# Shaping a nanobody against hemerythrin, swap by swap

Our starting design was a 126-residue nanobody that sat with all three binding loops against the helices and neighbouring loops of hemerythrin from Magelona berkeleyi. Every complex here was modelled, and every binding outcome was predicted from those models rather than measured.

The target: MPSYKCPEPYVWDCSFRTFYQQIDEDHKGLFLATFTVAAFPFSKSALKNLNAVMIQHFVNEENIMKRAEYVGFPEHKKIHDEFLAKLAGFSCPVGQGDIDFAKQWLVDHVKNIDFKYKRQL

The starting binder: EVQLVESGGGLVQAGDSLRLSCTASGRTSSIILMAWFRQAPGKEREFVSVINPVFDVTDYADSVRGRFSISADSAKNTVYLQMNSLKPEDTAVYYCAVQTGFYDRGTRKLEHYSHWGQGTQVTVSS

A model of the two together, with the target as the first chain:
């Protein structure tokens, strides 16, 4: 799977558009929540917020995939569950390596994994 | 450009409370973080508190933690600093500041704040 360049500044832009309004709005929030951990690495509330918005987004996205009977849903959910497990292992202060991992994962997930469902939901 | 106007400073006695306000105008959609700094006579400007107003994620200098509370009203582009249990050592000019850039681990660093208010004087008598 290719690795995509993280945007600078780290903010959602049109290259990440899936053309599903709820998903695209969720993704904007994920970029901001990830940056917020990067800005506030000592904040337990920032990390808790990132976990919460990620879980809610995965629930929303998975429900959309299920309603559409998207054939890729089981593998997509497995990827989501694996990332939530990694994120649950983060602790404050969040190290730069974990921050960089989360930033890169989100970019690559949207463009490599989420883009597979374009026009199928 | 972003413009910041502080208000609410004044003279109070030790143990009193004050609430500072800072209203942003101009290109407010560029604001990422809003913060308070303070500068006592003869001292360097120091970090007091910061908020990410979208998620209400906050941080505080140790000297004010538990006594001061930062909050935001995004509809009014306004940040507040509730200062309780004031001490003479809280005497300073209080400055509102904003970040419009994205900086890892940069919430307390003066050099990352691009726009500043003119400040409001808080004086706490013993």
């Amino acid at each position: 799977m290719p690795s995509y360049k993280c945007p600078e500044p780290y903010v959602w832009d049109c290259s990440f558009r899936t053309f599903y309004q709820q998903i695209d709005e969720d993704h904007k929030g994920l970029f901001l929540a990830t940056f917020t951990v990067a800005a506030f690495p000592f904040s337990k509330s920032a990390l808790k917020n990132l976990n919460a918005v990620m879980i809610q987004h995965f629930v929303n996205e998975e429900n959309i995939m299920k309603r559409a009977e998207y054939v890729g849903f089981p593998e997509h959910k497995k990827i989501h569950d694996e990332f939530l497990a990694k994120l649950a292992g983060f602790s404050c202060p969040v190290g730069q390596g974990d921050i960089d991992f989360a930033k890169q994962w989100l970019v690559d997930h949207v463009k490599n994994i989420d883009f597979k469902y374009k026009r199928q939901l | 450009e972003v413009q910041l106007v502080e208000s609410g400073g004044g003279l109070v006695q030790a143990g009193d409370s004050l609430r500072l306000s800072c209203t942003a105008s101009g290109r407010t959609s560029s604001i990422i973080l809003m913060a308070w700094f303070r500068q006592a006579p003869g001292k360097e400007r120091e970090f007091v508190s910061v908020i990410n107003p979208v998620f209400d994620v906050t941080d505080y200098a140790d000297s004010v933690r538990g006594r001061f509370s930062i909050s935001a009203d995004s509809a009014k582009n306004t940040v507040y600093l509730q200062m309780n249990s004031l001490k003479p050592e809280d005497t300073a000019v209080y400055y509102c500041a904003v970040q419009t850039g994205f900086y890892d681990r940069g919430t307390r660093k003066l050099e990352h704040y691009s726009h500043w208010g003119q400040g409001t004087q808080v004086t706490v008598s013993s």

Numbering runs sequentially along each chain, not by an antibody scheme. In CDR1, binder I32 and L33 rested on target F35 and F40, respectively. CDR2 spread V50, V54, F55, V57 and D59 over a largely nonpolar target surface including L32, T36 and F40, while binder N52 hydrogen-bonded to T36. In CDR3, F102 lay against target P9, V11 and F35, D104 formed a salt bridge with target K103, and R105 hydrogen-bonded to target A38, V94 and Q96.

Each variant was made from, and compared with, the best design so far, which we'll call the baseline.

## 1. F102->M/Y103->T

The F102->M/Y103->T form of the binder was predicted to grip the target far less tightly. In CDR3, F102 had covered target P9, V11 and F35, while Y103 only grazed target F35 and A39. With both rings gone, the binder could not be placed reliably, so we cannot say which swap mattered.

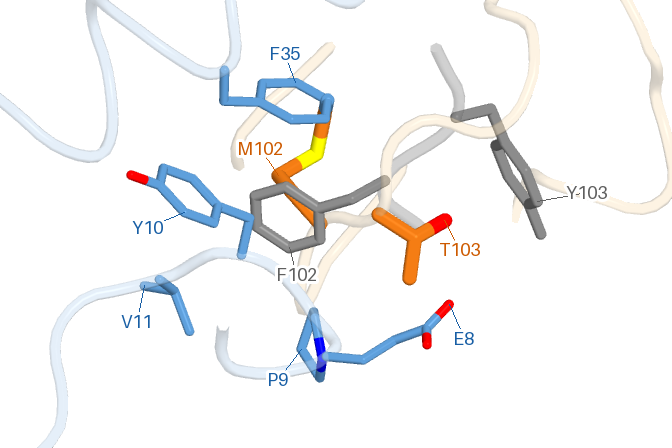
F102->M/Y103->T near target P9, V11 and F35, with old side chains gray, new ones orange and target residues blue. These views use one predicted model apiece and draw its polar contacts as dashes; the text goes by what most predictions agree on, which may be fewer bonds.

## 2. V54->L/F55->V

Introduced into CDR2, V54->L/F55->V gave a predicted affinity that was severely compromised. Position 54 still touched target L32. Valine at 55 kept L32 too and picked up target T36, but lost A33 and N49, so it may have been too short to span that patch.

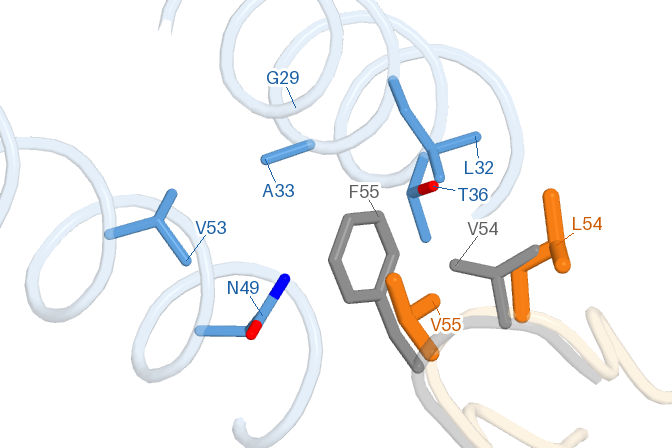
V54->L/F55->V beside target L32, A33, T36 and N49.

## 3. N52->Q/F55->I

With N52->Q/F55->I, what we saw was tighter predicted binding. Binder Q52 lay against target T36 and F40 without the old hydrogen bond. I55 kept target L32 and N49 and traded A33 for T36, while binder F102 gained target Y10. Isoleucine's branched shape may suit this helical surface, though neither swap was tested alone. Both entered the baseline.

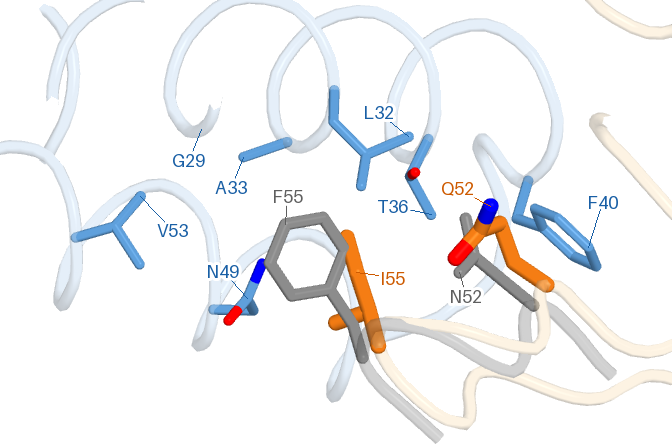
N52->Q/F55->I with target L32, T36, F40 and N49.

## 4. I55->L/T107->V

The modelled complex suggested that I55->L/T107->V, versus the baseline, loosened binding. Binder L55 lost target N49, and V107 in CDR3 kept target A39 but lost F40. Binder R105 also gave up two hydrogen bonds to the target backbone, although D104 gained packing. Both new side chains were nonpolar, so shape perhaps counted for more than greasiness.

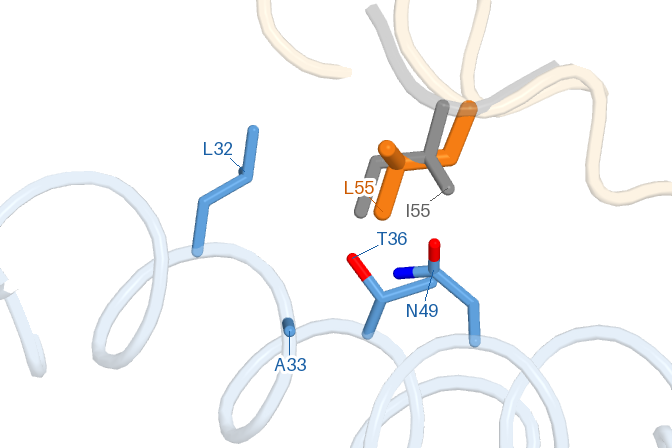
I55->L among target L32, A33, T36 and N49.

## 5. I32->R/L33->T

Carrying I32->R/L33->T, the modelled complex appeared far less stable than the baseline. These CDR1 residues had leaned on target F35 and F40, and afterwards no dependable arrangement emerged. A charged arginine and a small polar threonine were plausibly poor partners for that nonpolar patch.

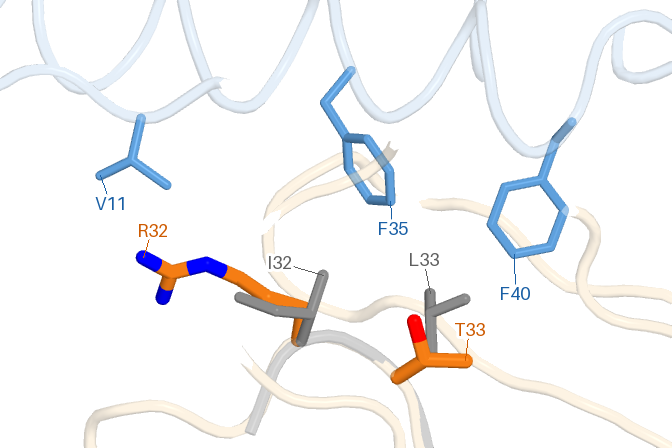
I32->R/L33->T laid onto the earlier design's pose, near target V11, F35 and F40.

## 6. F102->D

The F102->D form was predicted to grip the target more tightly. The ring had covered target P9, Y10, V11 and F35, yet aspartate merely brushed P9. Elsewhere, binder I32, I55 and D104 gained packing, and D104 no longer sat near the like charge of target D100, while R105 lost two hydrogen bonds. The local contacts did not explain the gain, but the ring was evidently dispensable. D102 was carried forward.

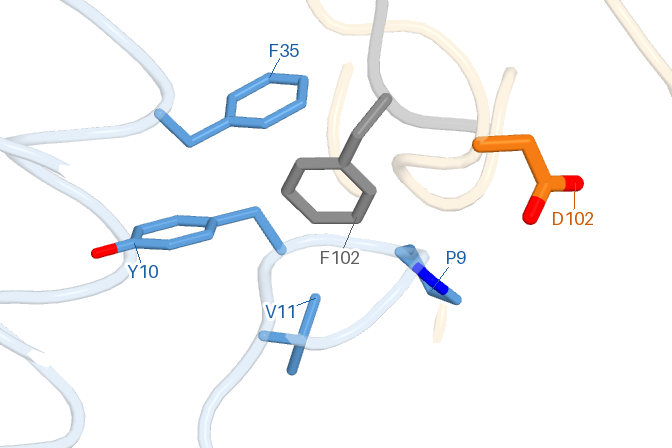
F102->D beside target P9, Y10, V11 and F35.

## 7. D59->Y

Introduced into CDR2, D59->Y gave a computed affinity that was sharply reduced. Tyrosine touched target F40 just as aspartate had, but binder Q52 lost target L32, I55 lost target A33, and R105 lost its hydrogen bond to target Q96. The bulky ring may have nudged the whole binder out of position.

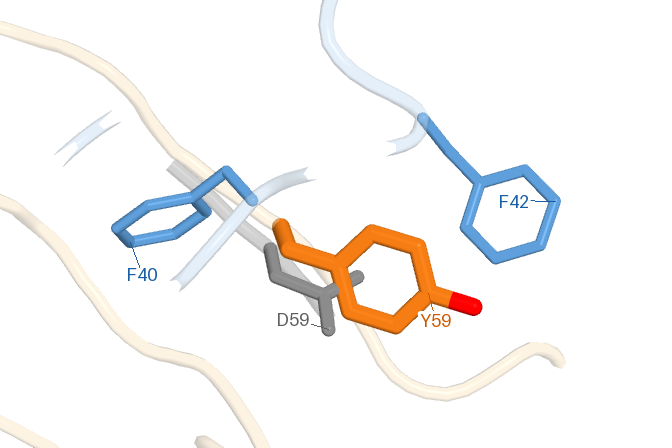
D59->Y next to target F40 and F42.

## 8. Q52->L/G101->E

With Q52->L/G101->E, what we saw was much looser predicted binding. Binder Q52 had rested on target L32 and T36, and G101 in CDR3 had skimmed target P9, Y10 and F35. The variant had no trustworthy placement, so contacts could not separate the lost amide from the added bulk and charge.

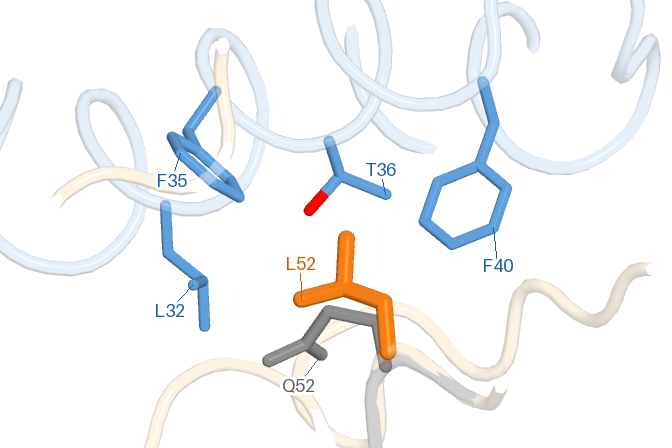
Q52->L laid onto the earlier design's pose, with target L32, F35, T36 and F40.

## 9. G101->F/D104->E

The model suggested that G101->F/D104->E loosened binding relative to the baseline. Binder F101 reached target E8 and P9. E104 kept the salt bridge to target K103 and bonded to Q96, but lost a backbone hydrogen bond with A39 and approached the negative D100. Binder D102 gained contacts while I32 and I55 both left target L32, so CDR3's gains perhaps came at the other loops' expense.

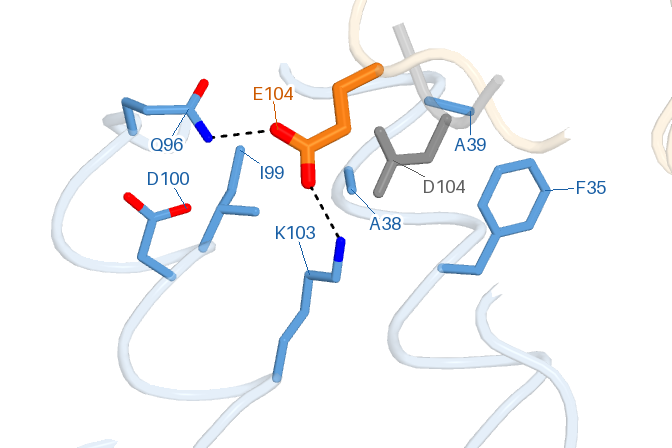
D104->E near target A38, A39, Q96, D100 and K103.

## 10. L33->M

Carrying L33->M, the modelled complex appeared much less stable than the baseline. Methionine met target F35 and F40 as leucine had, and the only loss was binder I55's contact with target A33. That hardly explained so large a drop. Possibly branched leucine fitted the two rings better than a flexible chain did.

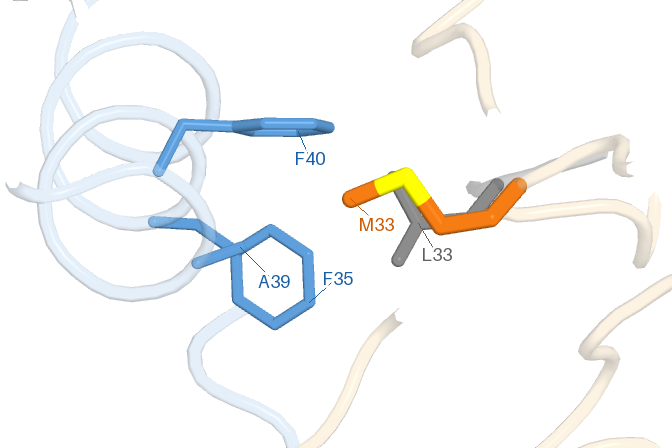
L33->M against target F35, A39 and F40.

## 11. I32->L/D56->S

The I32->L/D56->S form was predicted to hold the target more tightly. Binder position 32 kept target F35 and shifted from target L32 to V11, while position 56 in CDR2 made no lasting contact either way. Binder D102 settled against target P9 and Y10 and hydrogen-bonded to the Y10 backbone, although D104 lost contacts. Leucine may have seated the loops better, but removing a charge at 56 could also have helped. Both swaps joined the baseline.

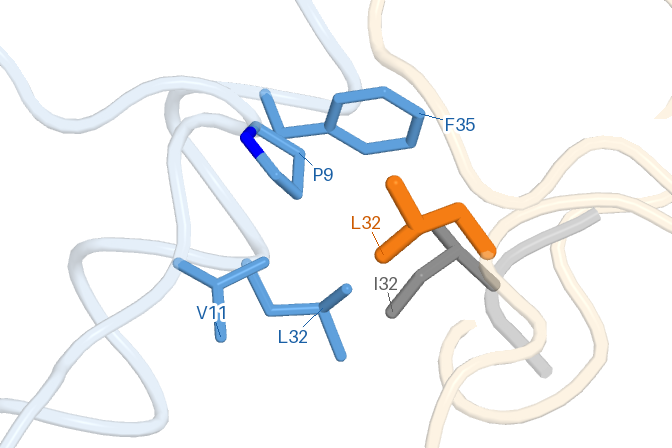
Binder I32->L with target P9, V11, L32 and F35.

## 12. Y103->M/D104->T

Introduced into CDR3, Y103->M/D104->T gave a predicted affinity that was compromised. Binder position 103 lost only a faint touch on target A39. T104 rested on target A38, giving up the Q96 hydrogen bond and K103 salt bridge, and binder D102 lost its bond to target Y10. Escaping repulsion from target D100 apparently did not repay those losses.

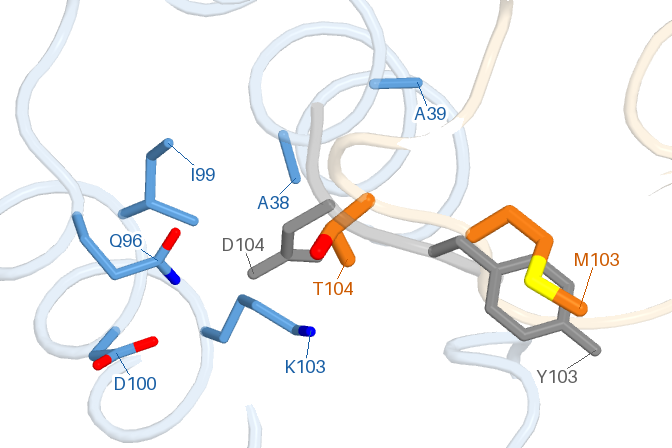
Y103->M/D104->T near target A38, A39, Q96, D100 and K103.

## 13. D102->E/D104->T

With D102->E/D104->T, we saw looser binding in the prediction. Both baseline aspartates had formed salt bridges with target K103. Now E102 only grazed target P9, T104 had no stable partner, and binder R105 let go of target A38, P41 and Q96. A negative charge at 102 seemed insufficient by itself to anchor the loop.

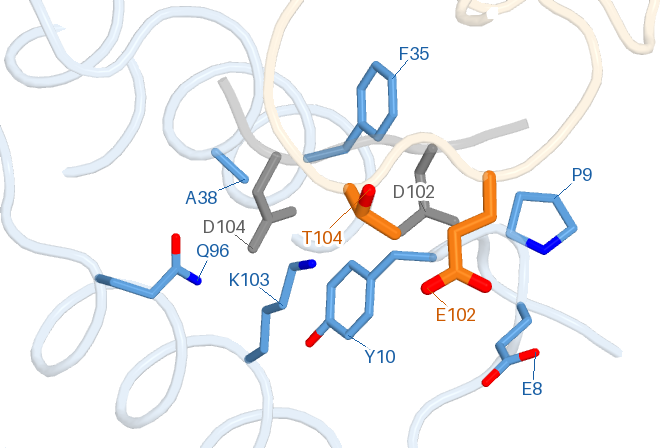
D102->E/D104->T with target P9, Y10, Q96 and K103.

## 14. I55->K

The modelling suggested that I55->K, versus the baseline, greatly loosened binding. Isoleucine had spanned target L32, A33, T36 and N49; with lysine, the binder found no convincing position. This swap stood alone, and the likely cost was burying a charge on a mostly nonpolar patch.

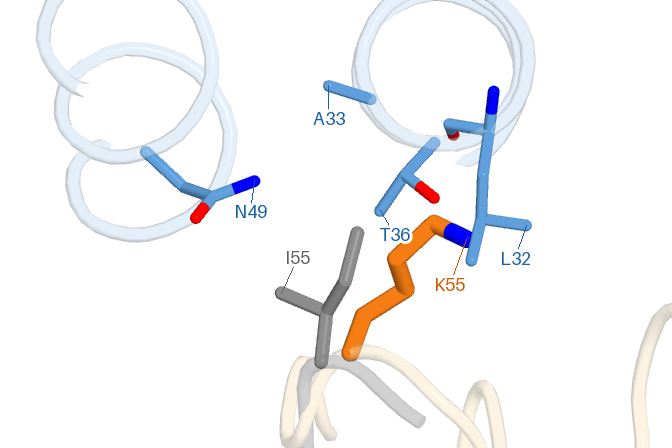
I55->K laid onto the earlier design's pose, beside target L32, A33, T36 and N49.

## 15. V57->P/D102->Y

Carrying V57->P/D102->Y, the computed complex appeared far less stable than the baseline. Proline kept valine's contacts with target T36, F40 and A46. Tyrosine only skimmed target P9 and F35, without aspartate's Y10 hydrogen bond or K103 salt bridge. Those losses may have mattered, as may proline's constraint on the CDR2 backbone.

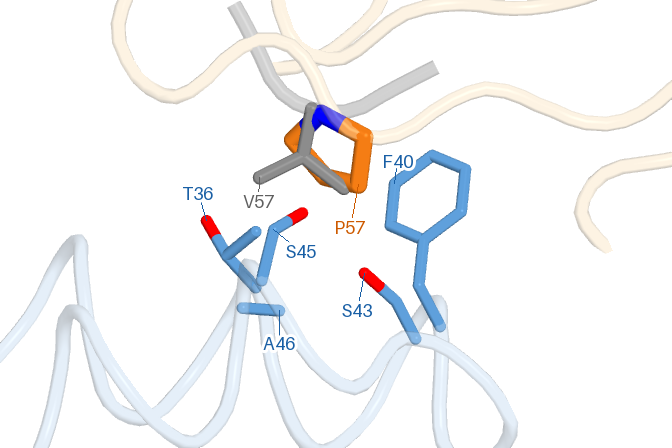
V57->P near target T36, F40 and A46.

## 16. I55->T/R105->Q

The I55->T/R105->Q form was predicted to grip far less tightly. The smaller, more polar T55 held target L32 but lost A33, T36 and N49. Q105 preserved arginine's contacts except the hydrogen bond to the target V94 backbone. That pointed toward position 55, without clearing the other swap.

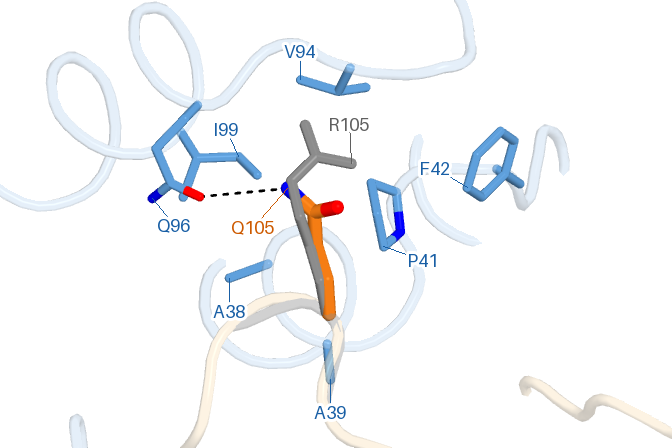
R105->Q beside target A38, P41, V94 and Q96.

## 17. D102->L/D104->S

Introduced into the binder, D102->L/D104->S gave a lower predicted affinity. Neither new residue kept a lasting hold on the target, so both salt bridges to K103 vanished, and binder R105 again lost target A38, P41 and Q96. The aspartates probably helped hold this stretch of CDR3 in place.

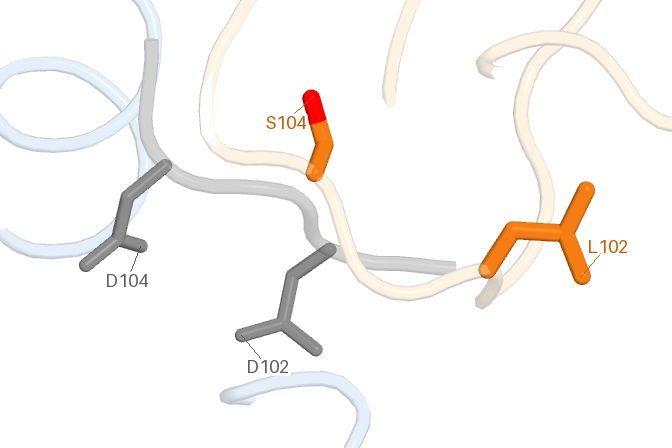
D102->L/D104->S, with the old binder laid onto the new pose and no target residue near enough to draw.

## The resulting design and what this target wants

The best design was variant 11, carrying I32->L/N52->Q/F55->I/D56->S/F102->D. It was predicted to bind far better than the start, and its interface was modelled with confidence.

Its sequence: EVQLVESGGGLVQAGDSLRLSCTASGRTSSILLMAWFRQAPGKEREFVSVIQPVISVTDYADSVRGRFSISADSAKNTVYLQMNSLKPEDTAVYYCAVQTGDYDRGTRKLEHYSHWGQGTQVTVSS

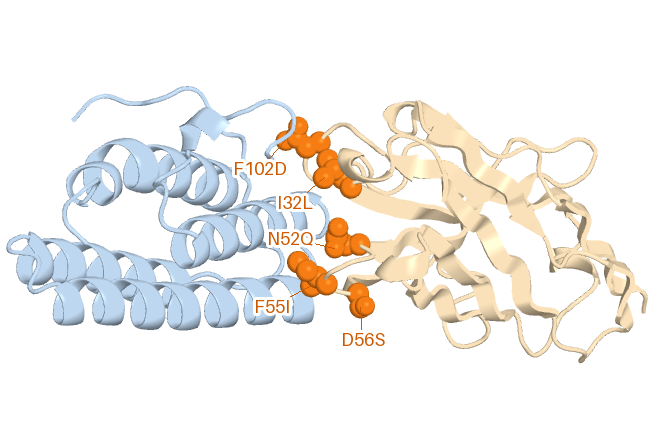
The whole final complex, with the target pale blue, the binder pale orange and side chains that differ from the start as orange spheres.

So what did the predictions favor? First, branched nonpolar side chains on the target face around L32, F35, T36 and F40: leucines at binder 32 and 33, valines at 50, 54 and 57, and isoleucine at 55, with Q52 alongside. Valine, leucine and threonine at 55 all missed target N49, though each came with a second swap, and V50 was never varied.

Second, they favored a polar CDR3. Aspartates at binder 102 and 104 shared target K103, R105 hydrogen-bonded to the target backbone and Q96, and T107 lay against target A39 and F40.

The clearest things to avoid, each tested alone, were lysine at binder 55, methionine at 33 and tyrosine at 59. Paired swaps also argued against polar residues at 32 and 33, and against replacing either CDR3 aspartate. Overall, the predictions favored a closely fitted nonpolar patch, with short acidic side chains facing the target's lysine beside it.